# Designing a minibinder against streptomycin 6-kinase

The surface covered by this binder has two parts: an exposed strand edge with the adjoining sheet face near the target's N terminus, and a patch rich in acidic side chains further along the chain. The target is streptomycin 6-kinase from Amycolatopsis xylanica, possibly one domain of the full protein.

Target sequence: MLKISDPHREAAGEATALRLWNGHHAARLYENDGFALLIERCDPGTHLDDLVTGAALLRELWITPPAGTGLETLADVTAEWADLVETRMDTHRPGFDPGLVALGVKLLRELPASASRDVLLHGDFNPGNVLAAQREPWLAIDPKPMTGDPAYDPWPLIEQTEDDHTLADRFTIAAETLGETPHRLTAWALARTVESALWCVSEDDLDDAAEEMATARELADLL

Starting binder, 64 residues: MLPGVDIRANSNRIVVDLDLDDLEEQREFFRENAPYFMELRRRLGFRPRRRRRPEEWEPVPLPR

The two are predicted to dock like this:
């Protein structure tokens, strides 16, 4: 499969992460030329739909990053995001609860300093990026890699897999599988959700932004 | 143009599904055609990704 990405920040680390995983739990990278990648095709390529299976795979992807990868750190990225959230609140004045937005900003700035470990992050670990394959039962694709706190990574999986559990139970289930705490997973989910809401505002996606802020309120109530 | 390939695009990517099982044939195709697909991506333009929605993939017709 040939993949061509727009040359921007999120795409810059993809080849690096795929090479570091070296086909273990992730699609193989066969060749790249800038943002053009030749990668393993996953057959049948159906999406994962199970929280525990996804969490177990994600835990295997969390290797210790070697020196000199050139990948961004989560701490640096989330400090920048915190500044952007504040700027977007001031510029666009979207009418969101200032206390809830301020809590998200605080978490974006403070969570990285209390991380107990530093790993290679997938960065976009949602069910659509975990494909059924033959070489391994499931392979991760489309990373947006950084290095940092593993507790950042699981939120898209927790949010986007569907089952009959409550959101609180899904955090507990994921935390048990990942060796993380429900509280830290919830805190990162809130931080990421507030950042996403203000990014949606900056893109004039106001209905999506309102949905994100409703999710952020729910997450704050669980925290 | 390139019969036997499936081309799809979303907000910021093109994916070309190759009907080739042999890895060296895939590498040769990549080396010969990557510049063409990079130009195709550039002409389609960048669109912001919608975070709360599934990726929307659209077929890219092959020119005749």

A binder strand pairs with the target's edge through backbone hydrogen bonds to Leu2 and Ile4. A binder helix lies across the sheet, and an arginine-rich loop reaches the acidic patch.

All structures here are computed, and each outcome reflects a prediction about the interface rather than a measurement. Every design is compared with the parent, the best sequence so far, which is replaced only when a design improves on it. Substitutions always refer to the binder and come in pairs, so an outcome belongs to the pair.

## Design 1

At a glance, Phe30 to Trp with Arg53 to Lys seems to hurt predicted binding. On the binder helix, Phe30 nestles among the target's Leu2, Glu31, Asn32, Asp33, Ala36, Leu37 and Leu38. Tryptophan loses Ala36 and Leu37, suggesting that the larger ring sits less well. In the loop, Lys53 preserves the salt bridge to the target's Asp208.

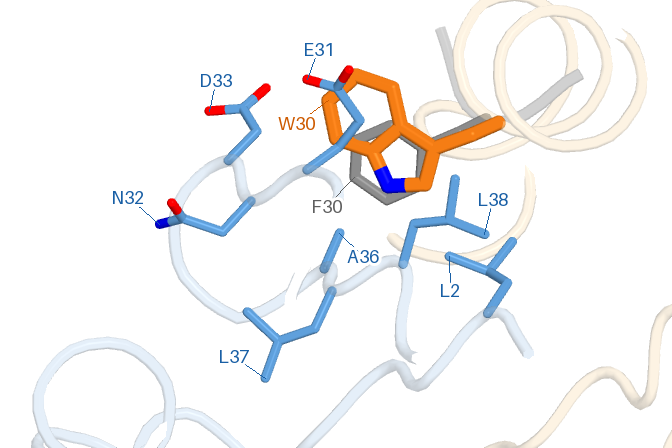
Phe30 to Trp beside target Leu2, Ala36 and Leu38, with the old side chain gray, the new one orange and target residues blue. The close-ups each come from a single predicted structure, whose polar contacts are dashed; the text follows the consensus of the predictions, so the two can differ.

## Design 2

The predicted effect of Asp17 to Ile with Gln26 to Met is unfavorable. At the end of the binder strand, Ile17 touches the target's Met1 but gives up a salt bridge to its Arg41. On the helix, Met26 rests against target Leu38 just as glutamine does. The lost charge pair is a plausible cost.

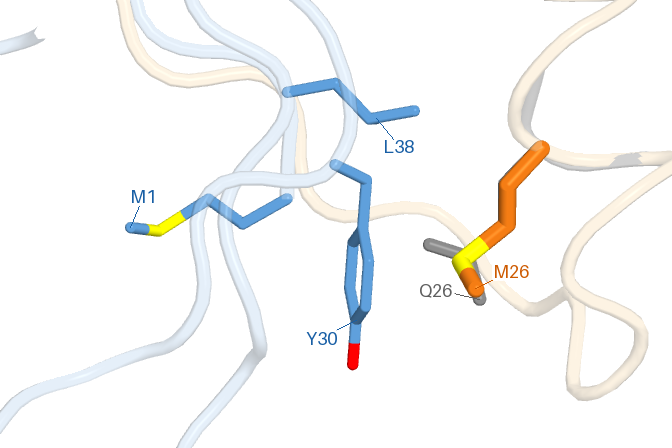
Gln26 to Met, with target Met1, Tyr30 and Leu38.

## Design 3

A design carrying Asp17 to Ala and Arg52 to Phe should come out behind the parent in predicted binding. Neither new side chain keeps a lasting hold on the target. Salt bridges disappear from position 17 to target Arg41, from position 52 to Glu159 and Glu212, and from the binder's Arg53 to Asp208. A neutral ring probably offers these carboxylates little.

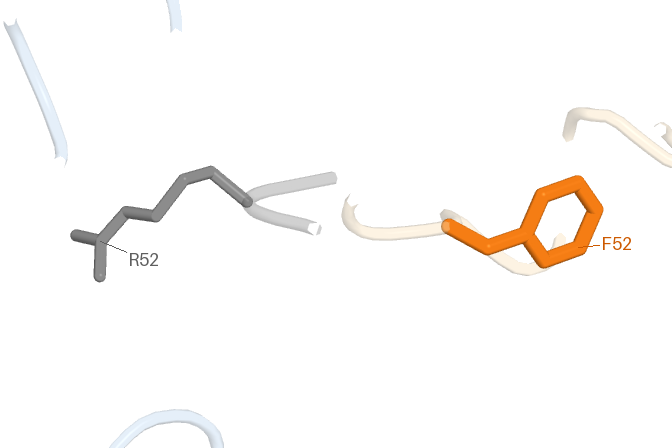
Arg52 to Phe, with the old binder laid onto the new pose and no target residue near enough to draw.

## Design 4

If the binder acquires Val15 to Leu and Arg27 to Leu, the complex is predicted to be more stable. On the strand, the longer Leu15 reaches the target's Lys3 as well as Met1. On the helix, Arg27 makes a hydrogen bond to the backbone of target Tyr30 and a salt bridge to Glu31; leucine instead lies against Glu31 and Leu38. Added nonpolar contact may outweigh those polar bonds, which compete with water. This design becomes the parent.

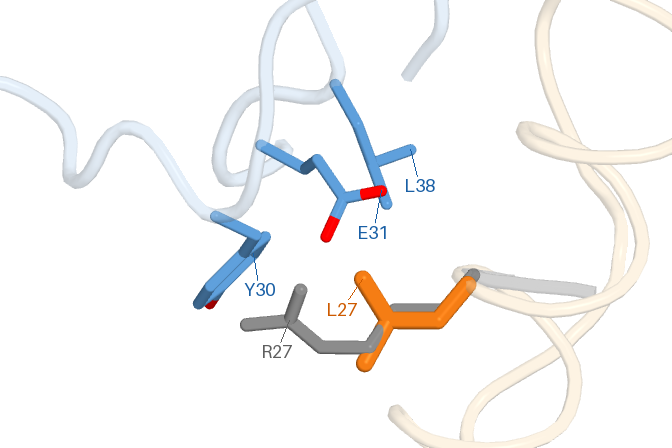
Arg27 to Leu, with target Tyr30, Glu31 and Leu38.

## Design 5

Leu23 to Phe with Arg49 to Gln appears to hurt predicted binding badly. Phe23, on the helix, still meets the target's Tyr30. Gln49 loses the salt bridge to target Asp124 and only grazes Lys144 and Trp199. The binder's Arg50 and Arg52 also lose bridges, to Asp205 and Glu211 respectively, so the disturbance seems to spread along the loop.

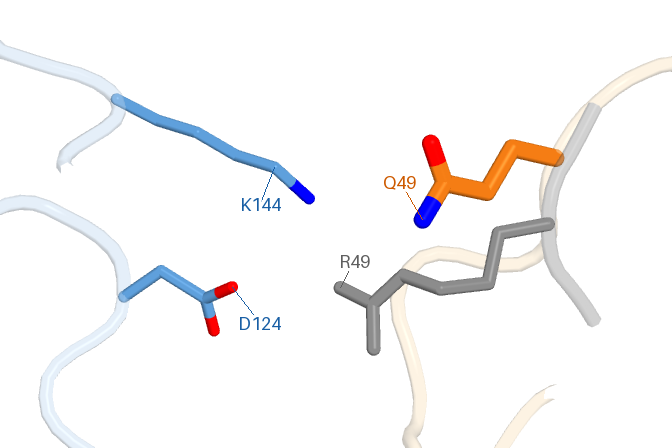
Arg49 to Gln, with target Asp124 and Lys144.

## Design 6

For Phe30 to Tyr with Ala34 to Gln, the computed effect on binding is strongly unfavorable. Both new helix residues hydrogen bond to the target's Asp33, whereas Ala34 only brushes Ala36. However, the ring at position 30 leaves target Glu31, Asn32, Leu37 and Leu38. The new bonds apparently cannot repay the lost packing.

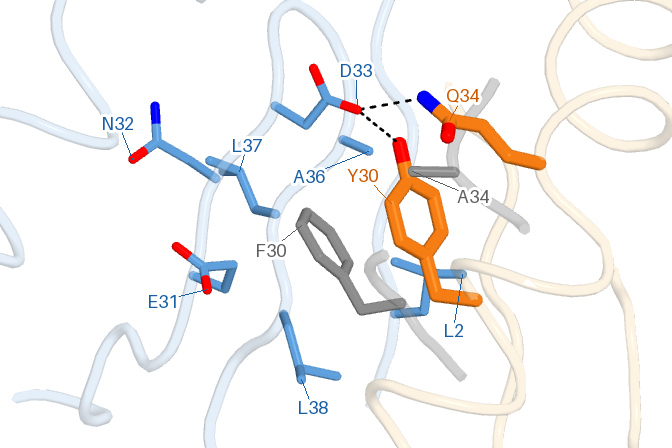
Phe30 to Tyr and Ala34 to Gln, with target Asp33, Ala36 and the surrounding sheet residues.

## Design 7

With Asp21 to Glu and Phe30 to Tyr, the binder is expected to trail the parent. Loop residue 21 loses its faint contact with target Arg41. Tyr30 retains most of the ring's packing this time and hydrogen bonds to the backbone of the target's Asp33 and Ala36, but the binder's Arg31 loses its bridge to Glu31. Accommodating the hydroxyl may shift the helix.

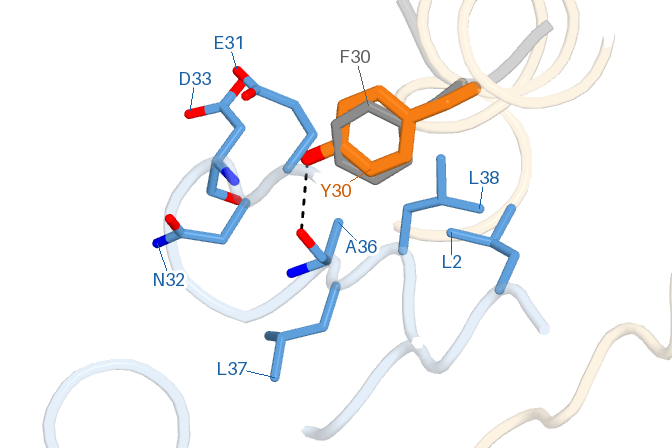
Phe30 to Tyr, with target Leu2, Asp33, Ala36 and Leu38 among the residues drawn.

## Design 8

Given Gln26 to Ile and Arg52 to His, the modelled complex is far less stable. In the parent, Gln26 touches target Leu38, and Arg52 bridges to Glu159, Glu211 and Glu212. Histidine is shorter and mostly neutral, so it is unlikely to replace those bridges. The new design cannot be placed reliably on the target, which leaves this explanation tentative.

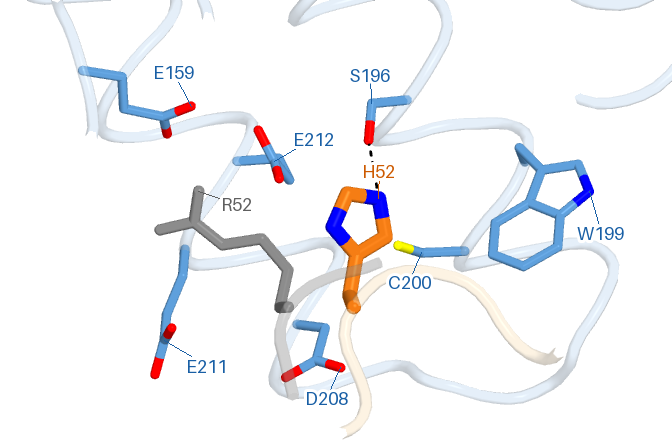
Arg52 to His, with target residues including Glu159, Asp208, Glu211 and Glu212.

## Design 9

On a first look, Asp17 to Lys with Phe29 to Ala weakens predicted binding. Lys17 still touches the target's Met1, but puts a positive charge beside its Arg41, where aspartate forms a salt bridge. On the helix, Ala29 loses the ring's contact with target Leu2. Either repulsion or lost packing could be responsible.

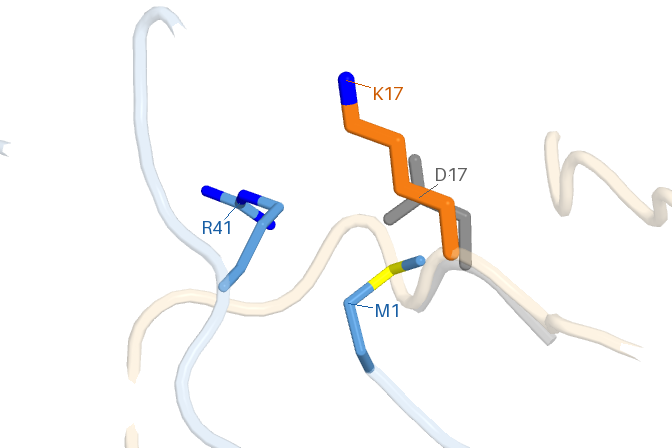
Asp17 to Lys, with target Met1 and Arg41.

## Design 10

Leu27 to Phe with Arg51 to Leu has a markedly unfavorable effect on predicted binding. Phe27 adds target Tyr30 to its contacts with Glu31 and Leu38. In the loop, Leu51 loses the salt bridge to target Glu195 and the packing against Ser196 and Trp199. The binder's Arg50 takes over at Glu195 and Trp199, but apparently this does not compensate.

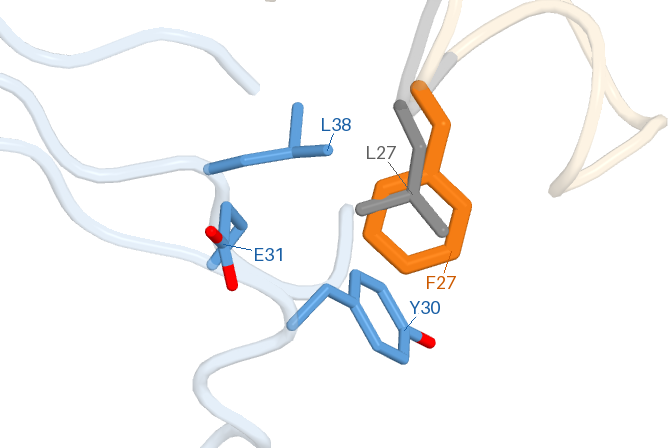
Leu27 to Phe, with target Tyr30, Glu31 and Leu38.

## Design 11

Arg13 to Ala with Phe46 to Leu should put the binder ahead of the parent in predicted binding. On the strand, Arg13 bridges to target Asp142 but also sits near the positive Lys3. Alanine removes both interactions while still touching Lys3 and Ser5. In the loop, Leu46 largely withdraws from the target's Asp6 and His8, and the binder's Pro48 settles against them instead. Relief of repulsion or a better loop arrangement may explain the gain. This design becomes the parent.

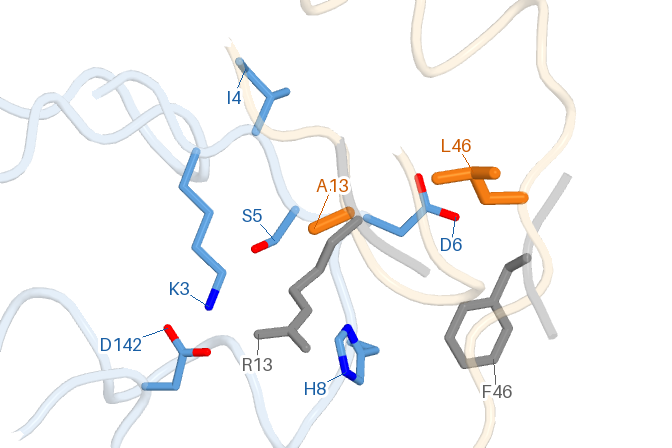
Arg13 to Ala and Phe46 to Leu, with target residues including Lys3, Ser5, Asp6, His8 and Asp142.

## Design 12

Once the binder takes on Asn12 to Tyr and Phe37 to Leu, the complex is predicted to be much less stable. Just before the strand, Tyr12 keeps the backbone hydrogen bond to target Asp6 but loses His8. On the helix, Leu37 still touches the target's Leu2 and Ile4, yet the binder's Val16 and Leu18 stop packing against Leu2. The hydrophobic cluster may be loosening.

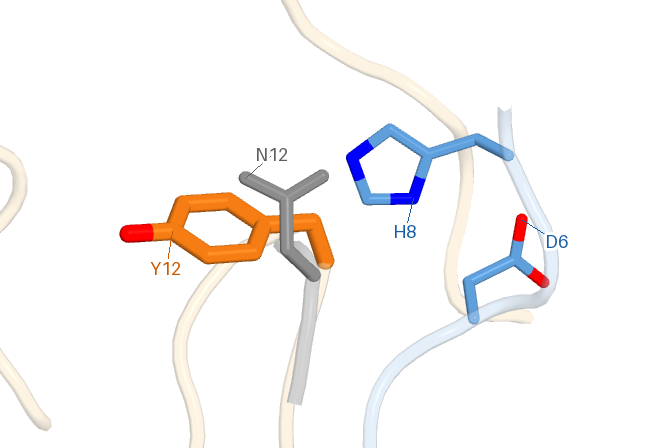
Asn12 to Tyr, with target Asp6 and His8.

## Design 13

Leu27 to Phe with Phe30 to Tyr looks harmful to predicted binding. Phe27 again reaches the target's Tyr30, and the binder's new tyrosine again hydrogen bonds to the backbone of Asp33 and Ala36. It loses target Leu37, however, while the binder's Leu18 and Phe29 leave Leu2. Extra bulk on this helix face may displace its neighbors.

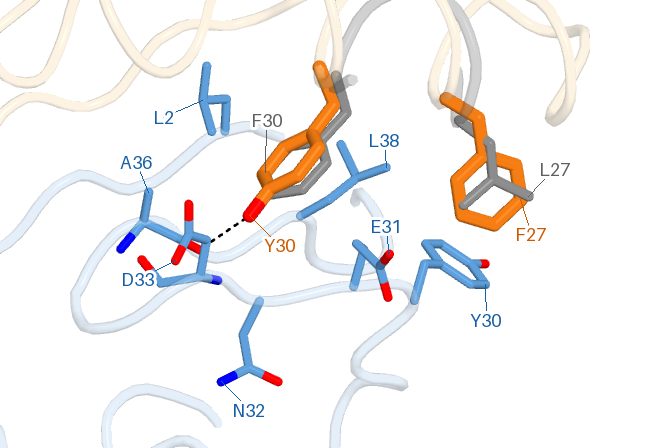
Phe30 to Tyr and Leu27 to Phe, with target residues including Leu2, Tyr30, Asp33 and Ala36.

## Design 14

The modelled effect of Val16 to Met with Leu23 to Val is sharply unfavorable. Met16 keeps the strand's pairing and packing with target Leu2 and adds Ile4, while Val23 still touches Tyr30. These contacts do not explain the drop. Valine generally suits strands better than helices, so the cost might lie in the binder's own fold.

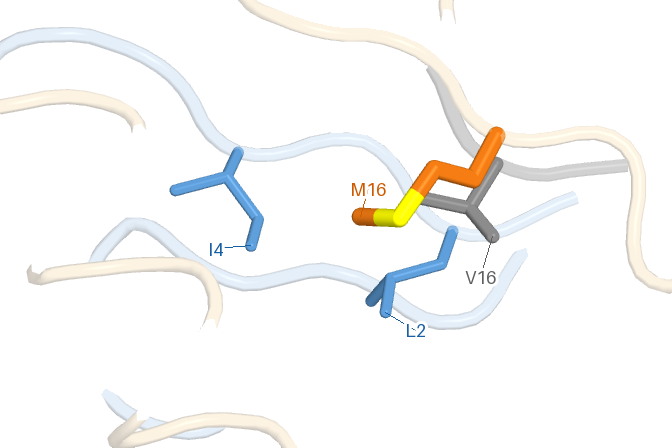
Val16 to Met, with target Leu2 and Ile4.

## Design 15

A binder with Phe29 to Trp and Pro48 to Gln is predicted to fall behind the parent. Trp29 maintains contact with target Leu2. Gln48 keeps His8 and gains a hydrogen bond to Glu10, but loses Asp6, and the binder's Arg31 lets go of Glu31. Proline's rigidity may help position the loop.

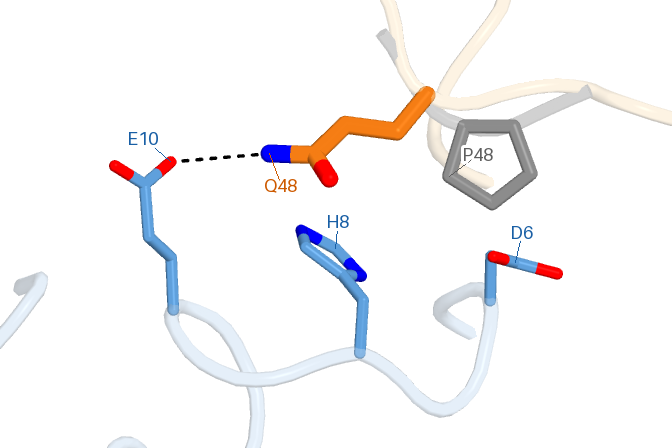
Pro48 to Gln, with target Asp6, His8 and Glu10.

## Design 16

Assuming Ala13 to Glu and Met38 to Arg, the computed complex is less stable. Glu13 gains a salt bridge to target Lys3 and a hydrogen bond to Ser5, but approaches the negative Asp142. With opposite charges nearby, this position may penalize either sign. On the helix, Arg38 bridges to target Asp33 and touches Ile4, but gives up methionine's contact with Ala36.

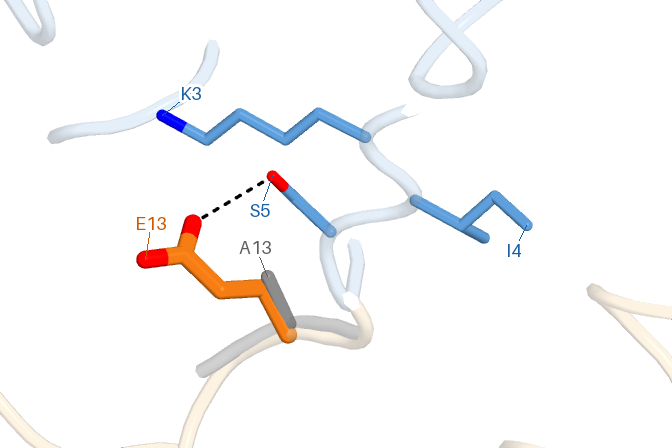
Ala13 to Glu, with target Lys3, Ile4 and Ser5.

## Design 17

Asp21 to Phe with Arg53 to Glu seems to reduce predicted binding. In this parent, Asp21 bridges to target Arg41, and Arg53 bridges to Glu159 while resting on Gln160. Both bridges vanish, and Glu53 only skims Gln160. A carboxylate is probably a poor match for the acidic patch.

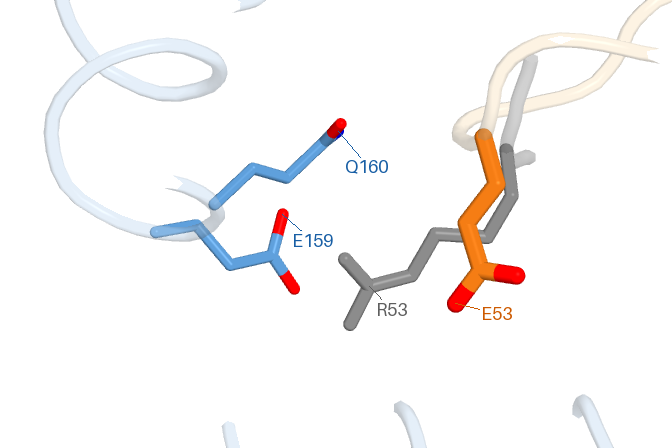
Arg53 to Glu, with target Glu159 and Gln160.

## Design 18

Pro48 to Asp with Arg49 to Met is computed to be unfavorable for binding. Neither new loop residue engages the target consistently. Proline's packing against target Asp6 and His8 is lost, along with arginine's bridge to Asp205. The loop also becomes less positive, which likely weakens its attraction to this surface.

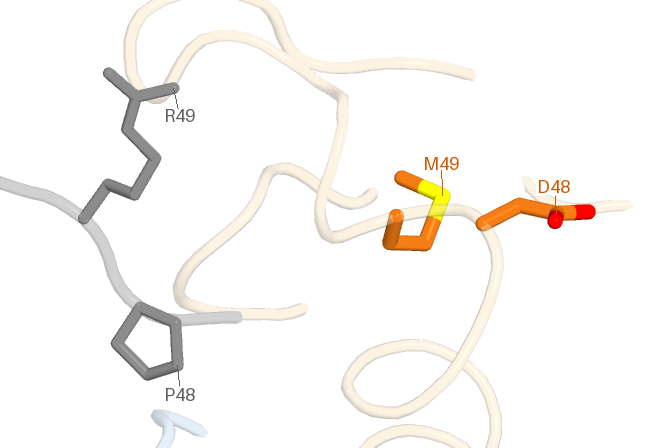
Pro48 to Asp and Arg49 to Met, with the old binder laid onto the new pose and no target residue near enough to draw.

## What this target wants

Design 11 is the best overall. It carries Arg13 to Ala, Val15 to Leu, Arg27 to Leu and Phe46 to Leu, and has a confidently modelled interface with better predicted binding than the start.

Final sequence: MLPGVDIRANSNAILVDLDLDDLEEQLEFFRENAPYFMELRRRLGLRPRRRRRPEEWEPVPLPR

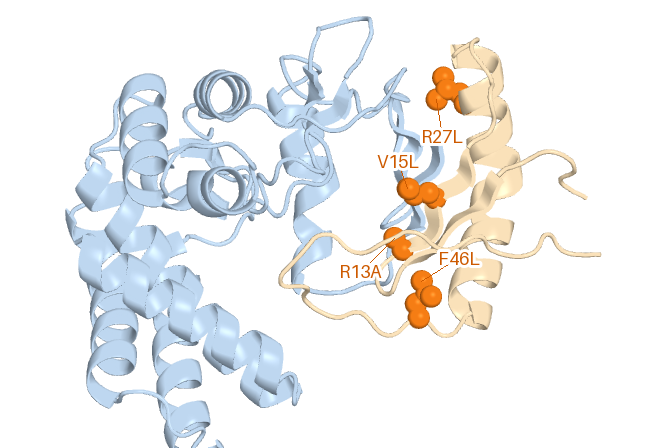
The final complex, with the target pale blue, the binder pale orange and side chains that differ from the start shown as orange spheres.

The predictions favor a binder whose residues 12, 14 and 16 pair through their backbones with the target's Asp6, Ile4 and Leu2. Along that stretch they prefer a small neutral residue at 13, leucine at 15, and aspartates at 17 and 21 facing target Arg41.

On the helix, they favor closely fitted nonpolar side chains: leucine at 23 and 27, phenylalanine at 29, 30 and 37, and methionine at 38. Phe30 has the broadest contact with the sheet, and every design placing tyrosine or tryptophan there falls behind. In the loop, they favor Pro48 against the target's Asp6 and His8, followed by arginines at 49 to 53 for the region around Glu159, Glu195, Asp205 and Glu212.

Although no substitution is tested alone, the predictions argue against stripping positive charge from this loop, removing the acid at 17, or enlarging the ring at 30. An added hydrogen bond or salt bridge is no assurance of better predicted binding, particularly when packing around the target's Leu2 and Ala36 is lost.